# A nanobody against a DUF3783 domain-containing protein

A glutamate on one helix of the target, a DUF3783 domain-containing protein from Oscillospiraceae, stood out at this site as a charged residue among leucine, isoleucine and tryptophan side chains. The starting nanobody laid its CDR3 loop across it. All structures and outcomes described here are model-based predictions, and none was tested experimentally.

Target sequence: MKAHIAAAAPRAYHYGVKQADRQGLERVLEQLNISAKVIAPGQITQRVDRLDEPAPQGPFSGPAQSLLLLDGVDGELLQTLLAALKKEGVQVDYKAVVTPHNRQWTVLELLEELKRERQAIREAQKS

Starting nanobody: QVQLQESGGGLVQAGGSLRLSCAASGRIDSSYRIGWFRQAPGKEREFVATVDLSGGLTVYADFVKGRFTLSRDNAKNMVYLQMNSLKPEDTAVYYCGAGPRHPVSFSAEDFLYWGQGTQVTVSS

Modelled complex:
């Protein structure tokens, strides 16, 4: 199946990006041919590998922090993307790449791990 | 808690090769990534390469792509940097660092533990 099929196109999922940053983020993703999808608040308990499924309807709320998840992005594209986001002044609290380990996590679990990792960096810097 | 030790540096002629090693010990596990940085006299420490970012993703700085190759021996907790086609401007102290696995940052500020460094000198 997979040996003769081209690699999946890069894809980005984003959650909670503020209105001021949304258009810049989407412009950068379009320029780099990275398809984009919004993570709805009702999807924060969905698995990372199920984010293309329809979002549940309803008035949901979720964490305040913003998140950008990148799937199918190689190292060169990743560096280009980060530089472009910086040039455009796009603010996103946490960014991560989808991995075989974290694909099965919920978005919330991944966001909490990213928070823990940032806290570990800050704690180490106080020493 | 994590100790890192670089080795394999030395003096080499331009066009030559060196293989740097980073031995990790202590409480190192799969929640960390290993990166190589370098610092030339009078300059800031700059990113060279990192491995195991987000499921085995390897990232190289633009100036070293194509000449350097990262590899890892998980059984020995070793990370290697094979440096080929060395140029005098590659002269620097090379450091390995360990940091959290998930952040998509290549800044030295996001790495928590550092080795003592190994000198690489490339003569013309």
């Amino acid at each position: 199946m997979k040996a003769h099929i081209a690699a999946a196109a890069p894809r980005a999922y984003h959650y909670g990006v503020k209105q001021a940053d949304r258009q810049g983020l989407e412009r950068v993703l379009e320029q780099l041919n990275i398809s984009a999808k919004v993570i709805a608040p009702g999807q924060i308990t969905q698995r990372v590998d199920r984010l293309d499924e329809p979002a549940p309807q309803g008035p949901f709320s979720g964490p305040a922090q913003s998140l950008l998840l990148l799937d199918g992005v190689d190292g060169e594209l990743l560096q280009t993307l980060l530089a472009a986001l910086k040039k455009e002044g796009v603010q996103v609290d946490y960014k991560a790449v989808v991995t075989p380990h974290n694909r099965q996590w919920t978005v919330l679990e991944l966001l909490e791990e990213l928070k823990r990792e940032r806290q570990a960096i800050r704690e180490a810097q106080k020493s | 808690q994590v100790q890192l030790q670089e080795s394999g540096g030395g003096l080499v002629q331009a066009g030559g090769s060196l293989r740097l090693s980073c031995a990790a010990s202590g409480r190192i596990d799969s929640s960390y990534r290993i990166g190589w940085f370098r610092q030339a006299p009078g300059k800031e420490r700059e990113f060279v390469a990192t491995v195991d970012l987000s499921g085995g993703l390897t990232v190289y700085a633009d100036f070293v792509k194509g000449r350097f190759t990262l590899s890892r021996d998980n059984a020995k907790n070793m990370v290697y940097l094979q440096m080929n086609s060395l140029k005098p401007e590659d002269t620097a102290v090379y450091y390995c660092g360990a940091g959290p696995r998930h952040p998509v940052s290549f800044s030295a500020e996001d790495f928590l533990y550092w080795g003592q460094g190994t000198q690489v000198t490339v003569s013309s």

Residues are numbered sequentially along each chain, not by an antibody scheme. The glutamate, target Glu117, met binder Pro100 and His102. Binder Val104 and Phe106 lay against a second target helix around Leu78, with CDR2 nearby, while the end of CDR3 reached target Ala120, Ile121 and Gln125. Each mutant was made from the best design so far and compared with it.

## The CDR3 tip and the neighbouring CDR2 turn

Changing binder His102 to Leu greatly weakened predicted binding. The histidine had rested against target Trp105, Leu110 and Leu114 and hydrogen-bonded to Glu117. The mutant could not be placed reliably on the target, so its contacts are unknown. Leucine would suit the nonpolar neighbours, but its side chain cannot form hydrogen bonds, which suggests that this position needed a polar group. The edit was dropped.

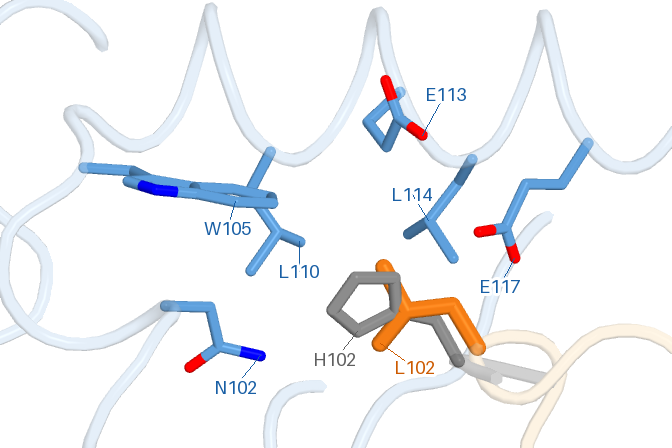
Binder His102 to Leu, with the old side chain in gray, the new one in orange, and target residues including Trp105, Leu110, Leu114 and Glu117 in blue. In every panel, a dashed line is a polar contact in that particular model; the text follows the consensus of the predictions, so the two can differ.

The mutant combining binder Gly55 to Glu and Phe106 to Lys behaved as a compromised binder in the prediction. Gly55 had made no lasting contact, whereas Phe106 had lain against target Leu78 and Gln79. No dependable structure emerged for the mutant. Putting a charge beside a target leucine in place of an aromatic ring is a plausible cost, but the glutamate may also have contributed. Neither edit was kept.

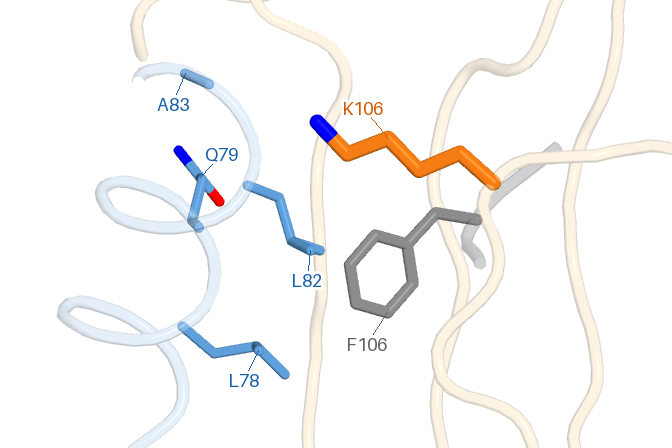
Binder Phe106 to Lys beside target Leu78, Gln79, Leu82 and Ala83.

Binder Ser54 to Gly was examined next, and computed binding was essentially unaffected. The serine had only grazed target Thr99, and the glycine had no consistent partner. A salt bridge between binder Lys65 and target Glu76 also disappeared, so neither contact appeared to matter much. The starting design remained the best so far.

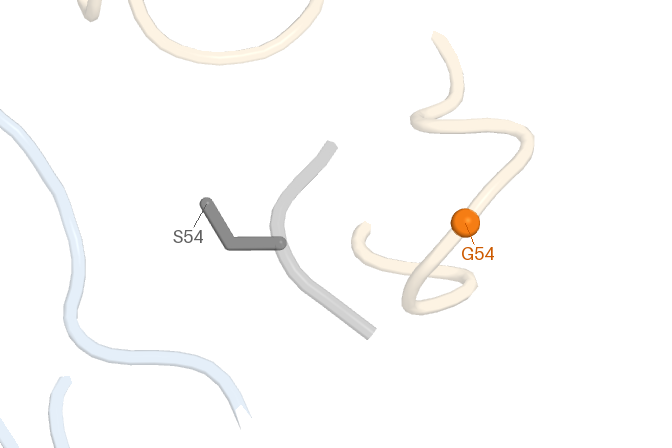
Binder Ser54 to Gly, with the old binder laid onto the new pose and no target residue close enough to be drawn.

The joint consequence of binder Leu53 to Met and Pro103 to Ile was much stronger predicted binding. Position 53 did not engage the target before or after. Pro103 had only brushed target Lys95 and Glu117, but Ile103 settled against Tyr94, Leu114, Glu117 and Arg118 and made a backbone hydrogen bond to Glu117. Next door, binder Val104 gained a backbone-to-backbone hydrogen bond with Lys95 in the target strand, while the salt bridge from binder Lys65 to target Glu76 was lost.

Isoleucine supplies a branched hydrophobic side chain and the backbone NH that proline lacks. That makes it the likelier source of the gain, although the edits were not tested separately. Both were carried forward.

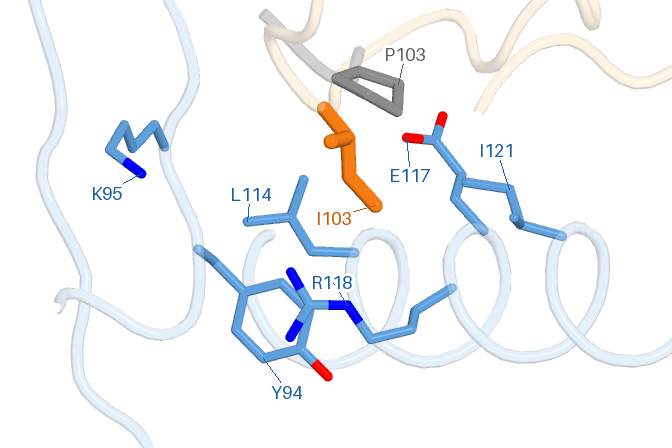
Binder Pro103 to Ile among target Tyr94, Lys95, Leu114, Glu117, Arg118 and Ile121.

## CDR3 along the Glu117 helix

The mutant with binder Asp110 changed to Gly was modelled as a poorer binder. The aspartate had leaned on target Ile121, which glycine scarcely reached. Since no salt bridge was involved, the cost probably came from lost packing or from a more flexible loop. Asp110 stayed.

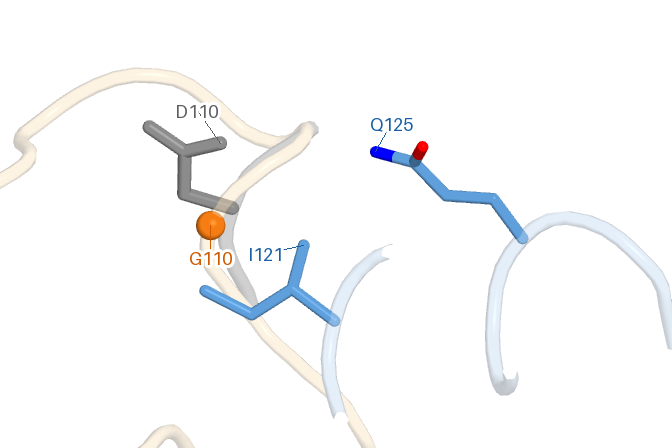
Binder Asp110 to Gly near target Ile121 and Gln125.

When binder Arg101 to Lys was examined, predicted binding was about the same. Both residues hydrogen-bonded to target Glu117 through the backbone, an interaction that an exchange of long, positive side chains could leave intact. Binder Leu57 picked up a contact with target Val97 without evident benefit, and the edit was not adopted.

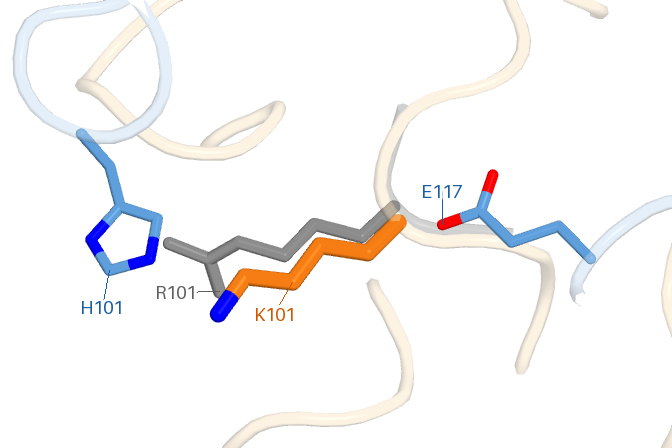
Binder Arg101 to Lys near target His101 and Glu117.

Changing binder His102 to Asn preserved predicted binding. In the best design so far, the histidine contacted target Asn102, Trp105, Glu113 and Glu117. The new asparagine hydrogen-bonded to target Asn102 and Glu117, sat against Trp105 and Leu110, and kept the backbone bond to Glu117, although binder Arg101 lost its own. Set beside the leucine mutant, this suggests that hydrogen-bonding ability mattered more here than the ring itself. With no gain from the edit, histidine was retained.

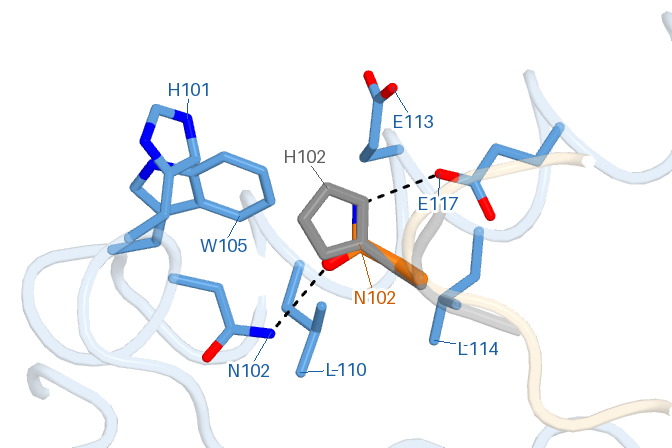
Binder His102 to Asn among target residues including Asn102, Trp105, Leu110 and Glu117.

The mutant carrying binder Leu57 to Tyr and Ile103 to Tyr was predicted to be a weaker binder. Position 57 moved its contacts from target Asp74 and Gly75 to Leu78 and Val97. Tyr103 kept the contacts with target Tyr94, Glu117 and Arg118, reached Ile121 and added a hydrogen bond to Arg118, but no longer touched Leu114. The long, flat ring may have fitted less well than isoleucine despite its new bond, or the shift in CDR2 may have been responsible. Both edits were discarded.

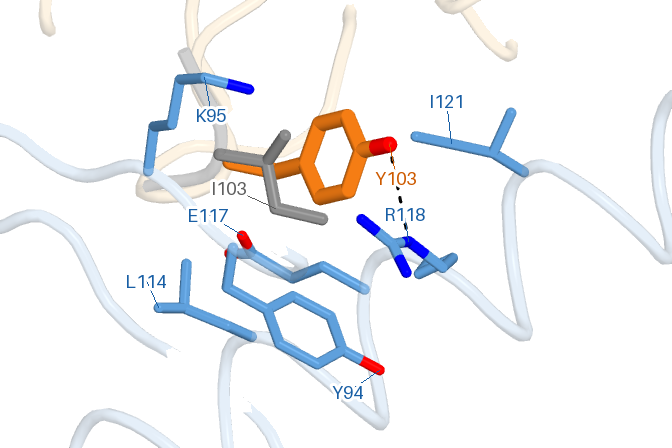
Binder Ile103 to Tyr among target residues including Tyr94, Leu114, Arg118 and Ile121.

Next came binder Pro100 to Gly, which sharply diminished computed binding. The proline ring had rested on target Glu117 and Ile121, and the mutant gave no trustworthy bound structure. Proline restricts the backbone and glycine frees it, so the edit probably removed both a packing surface and a brace for CDR3. Pro100 was kept.

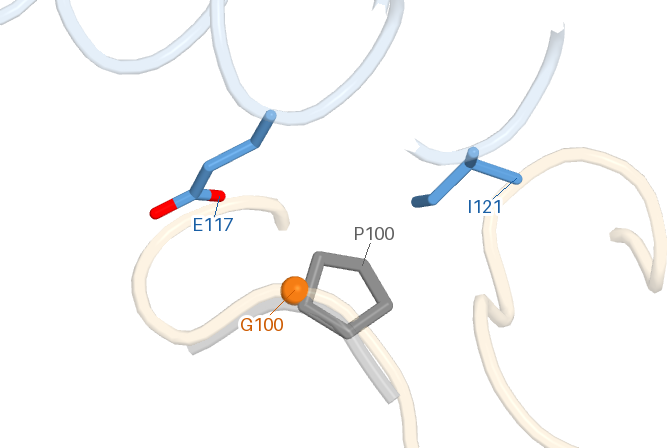
Binder Pro100 to Gly beside target Glu117 and Ile121.

Together, binder Glu109 to Thr and Asp110 to Glu left predicted binding much as it was. Thr109 maintained the backbone hydrogen bond to target Gln125, and Glu110 lay against Ile121 as the aspartate had. This fits the idea that position 109 acted through its main chain, while position 110 needed a side chain but tolerated some extra length. Neither edit was carried forward.

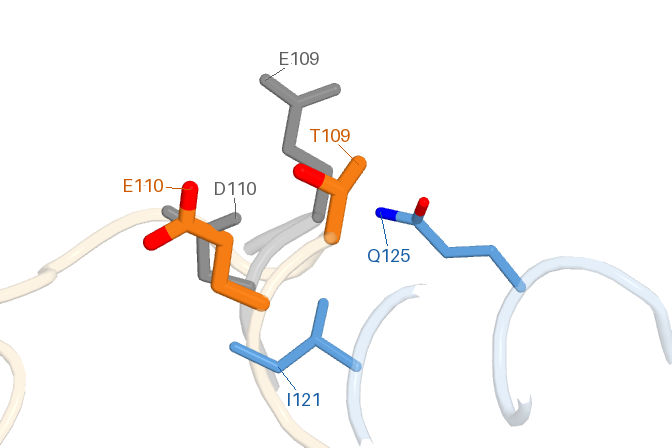
Binder Glu109 to Thr and Asp110 to Glu beside target Ile121 and Gln125.

## The face of the Leu78 helix

The mutant with binder Thr58 to Val and Val59 to Leu behaved as a compromised binder in the model. Position 58 lost its faint contact with target Gly75. Val59 had skimmed target Gly75, Leu78 and Gln79, whereas Leu59 pressed on Gly75, and binder Leu57 came away from Asp74 and Gly75. The longer leucine may have displaced this edge of CDR2, though the pair does not isolate it. The best design so far was unchanged.

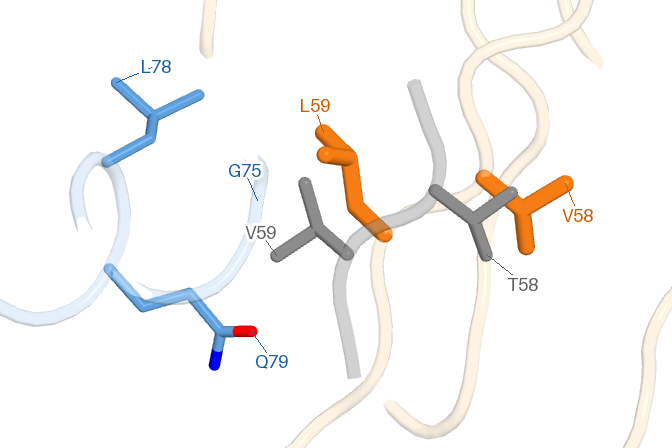
Binder Val59 to Leu and Thr58 to Val near target Gly75, Leu78 and Gln79.

The consequence of binder Met53 to Leu with Phe106 to Gly was a large loss of predicted binding. Position 53 again made no regular contact in either form. Phe106 had covered target Leu78, Gln79 and Leu82, all of which glycine gave up, and binder Arg101 lost its backbone bond to target Glu117. Uncovering the leucines is the most direct explanation, although an indirect cost of reverting position 53 cannot be excluded. Met53 and Phe106 stayed.

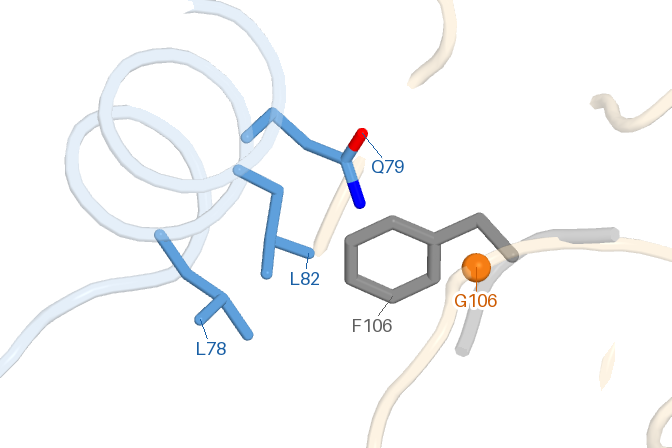
Binder Phe106 to Gly opposite target Leu78, Gln79 and Leu82.

## The flanks of CDR3 and the rim of the site

The mutant with binder Arg101 changed to Gly was modelled as an improved binder. The contacts do not readily explain this: the backbone hydrogen bond to target Glu117 faded to a light touch, and binder Leu57 exchanged target Gly75 for Val97. Since lysine had been equivalent to arginine, shedding a long, positive side chain may have relieved crowding or let the loop relax. Gly101 was carried forward.

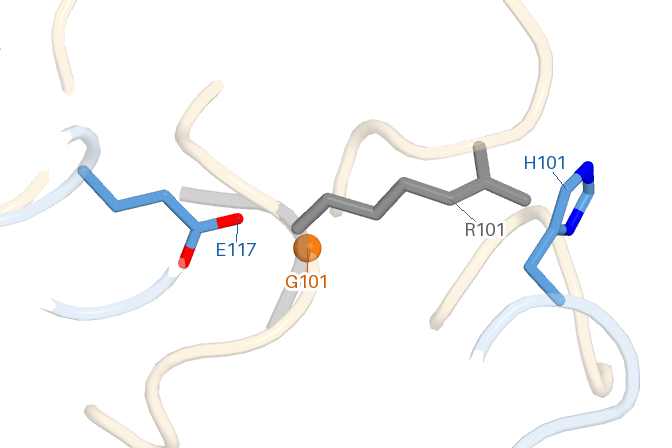
Binder Arg101 to Gly near target His101 and Glu117.

Binder Thr58 to Ile and Leu112 to Tyr were examined together, and they enhanced predicted binding. Neither residue changed partners: Ile58 still only grazed target Gly75, and Tyr112 lay on Ala120 and Ile121. Elsewhere, binder Gly101 gained a backbone hydrogen bond to target Glu117, and binder Val104 gained contact with target Leu82. The broad tyrosine ring may have helped seat CDR3, but the credit cannot be divided between the edits. This mutant became the best design so far.

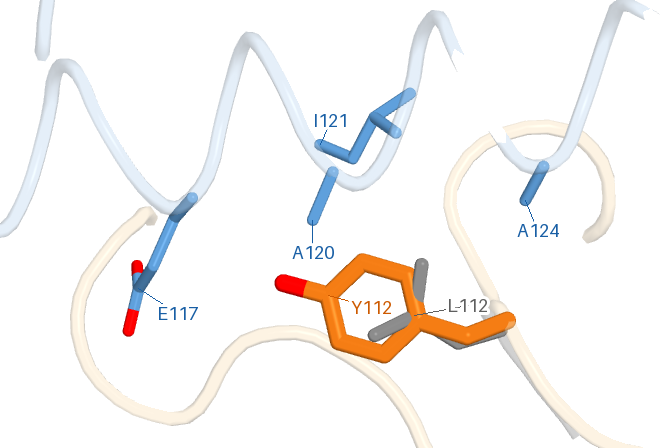
Binder Leu112 to Tyr beside target Glu117, Ala120, Ile121 and Ala124.

Combining binder Ser30 to Glu with Gly55 to Lys greatly weakened computed binding. Position 30, in CDR1, lost its slight contact with target His101, and position 55 went from brushing Thr99 and Pro100 to brushing Val98. Binder Gly101 lost its bond to target Glu117, binder His102 left target Glu113, and binder Leu57 slid from target Val97 to Gly75.

New contacts, from binder Val104 to target Val97 and from the backbone of binder Phe111 to target Gln125, did not compensate. Larger, charged residues at the rim may have nudged the whole nanobody out of position. Neither edit was kept.

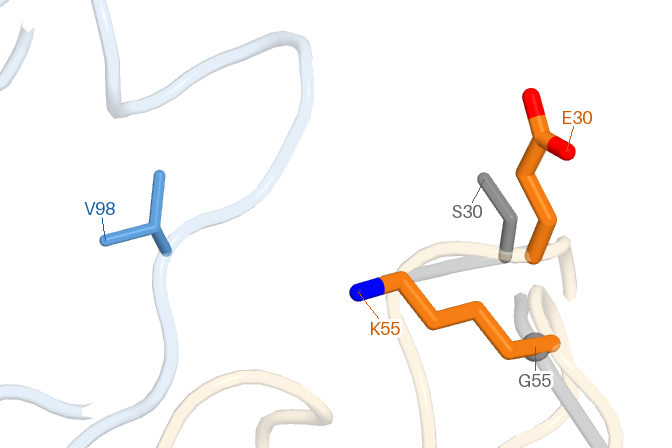
Binder Gly55 to Lys and Ser30 to Glu, with the old binder laid onto the new pose and target Val98 drawn.

The mutant with binder Phe106 changed to Leu was predicted to bind about as well as the best design so far. Phenylalanine had touched target Leu78 and Leu82, while leucine held only Leu82, and a backbone hydrogen bond from binder Tyr60 to target Gln79 was lost. Alongside the lysine and glycine mutants, this suggests that hydrophobic bulk sufficed here without an aromatic ring. Phe106 was retained.

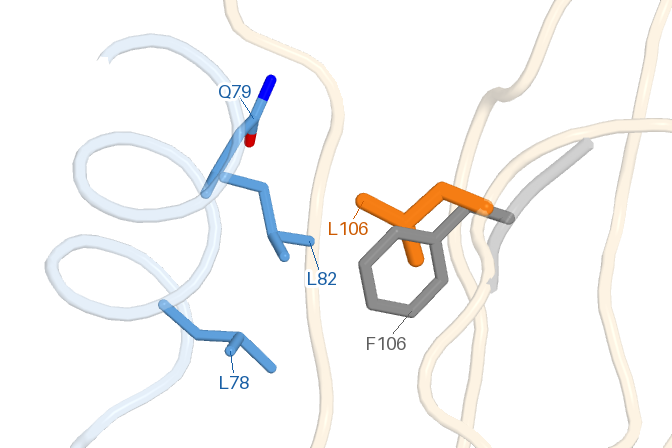
Binder Phe106 to Leu opposite target Leu78, Gln79 and Leu82.

## The interface as a whole

The best design overall carried Leu53 to Met, Thr58 to Ile, Arg101 to Gly, Pro103 to Ile and Leu112 to Tyr. Its predicted binding was far better than that of the starting nanobody, and its interface was modelled with confidence.

Final nanobody: QVQLQESGGGLVQAGGSLRLSCAASGRIDSSYRIGWFRQAPGKEREFVATVDMSGGLIVYADFVKGRFTLSRDNAKNMVYLQMNSLKPEDTAVYYCGAGPGHIVSFSAEDFYYWGQGTQVTVSS

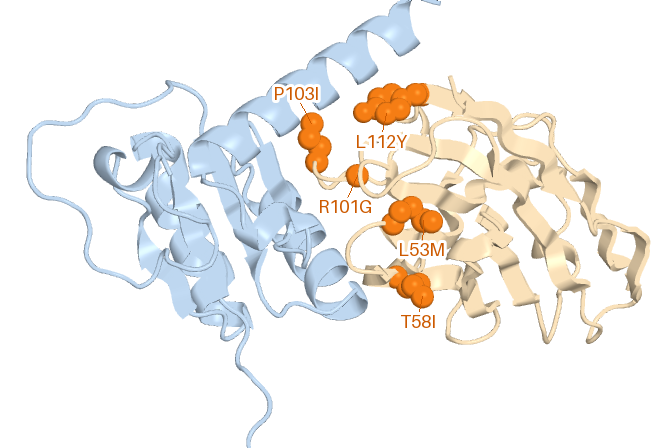
The whole final complex, with the target in pale blue, the binder in pale orange and the side chains that differ from the start as orange spheres.

The predictions favored a binder whose CDR3 gathered backbone hydrogen bonds around target Glu117 and covered the nonpolar surface on either side. On the binder, that meant a rigid proline at 100, glycine in preference to a long basic residue at 101, and a hydrogen-bonding histidine or asparagine at 102. The favored designs had isoleucine at 103, against target Tyr94 and Leu114, and valine at 104, paired with the backbone of target Lys95. Binder position 106 suited phenylalanine or leucine facing target Leu82. Along target Ile121, aspartate or glutamate served at binder position 110, and tyrosine at 112 was part of a favorable pair.

The predictions argued against leucine at binder position 102 and glycine at 100 or 110. With less certainty, because the edits came in pairs, they also disfavored lysine or glycine at 106, tyrosines at 57 and 103, valine at 58 with leucine at 59, and charged residues at 30 and 55.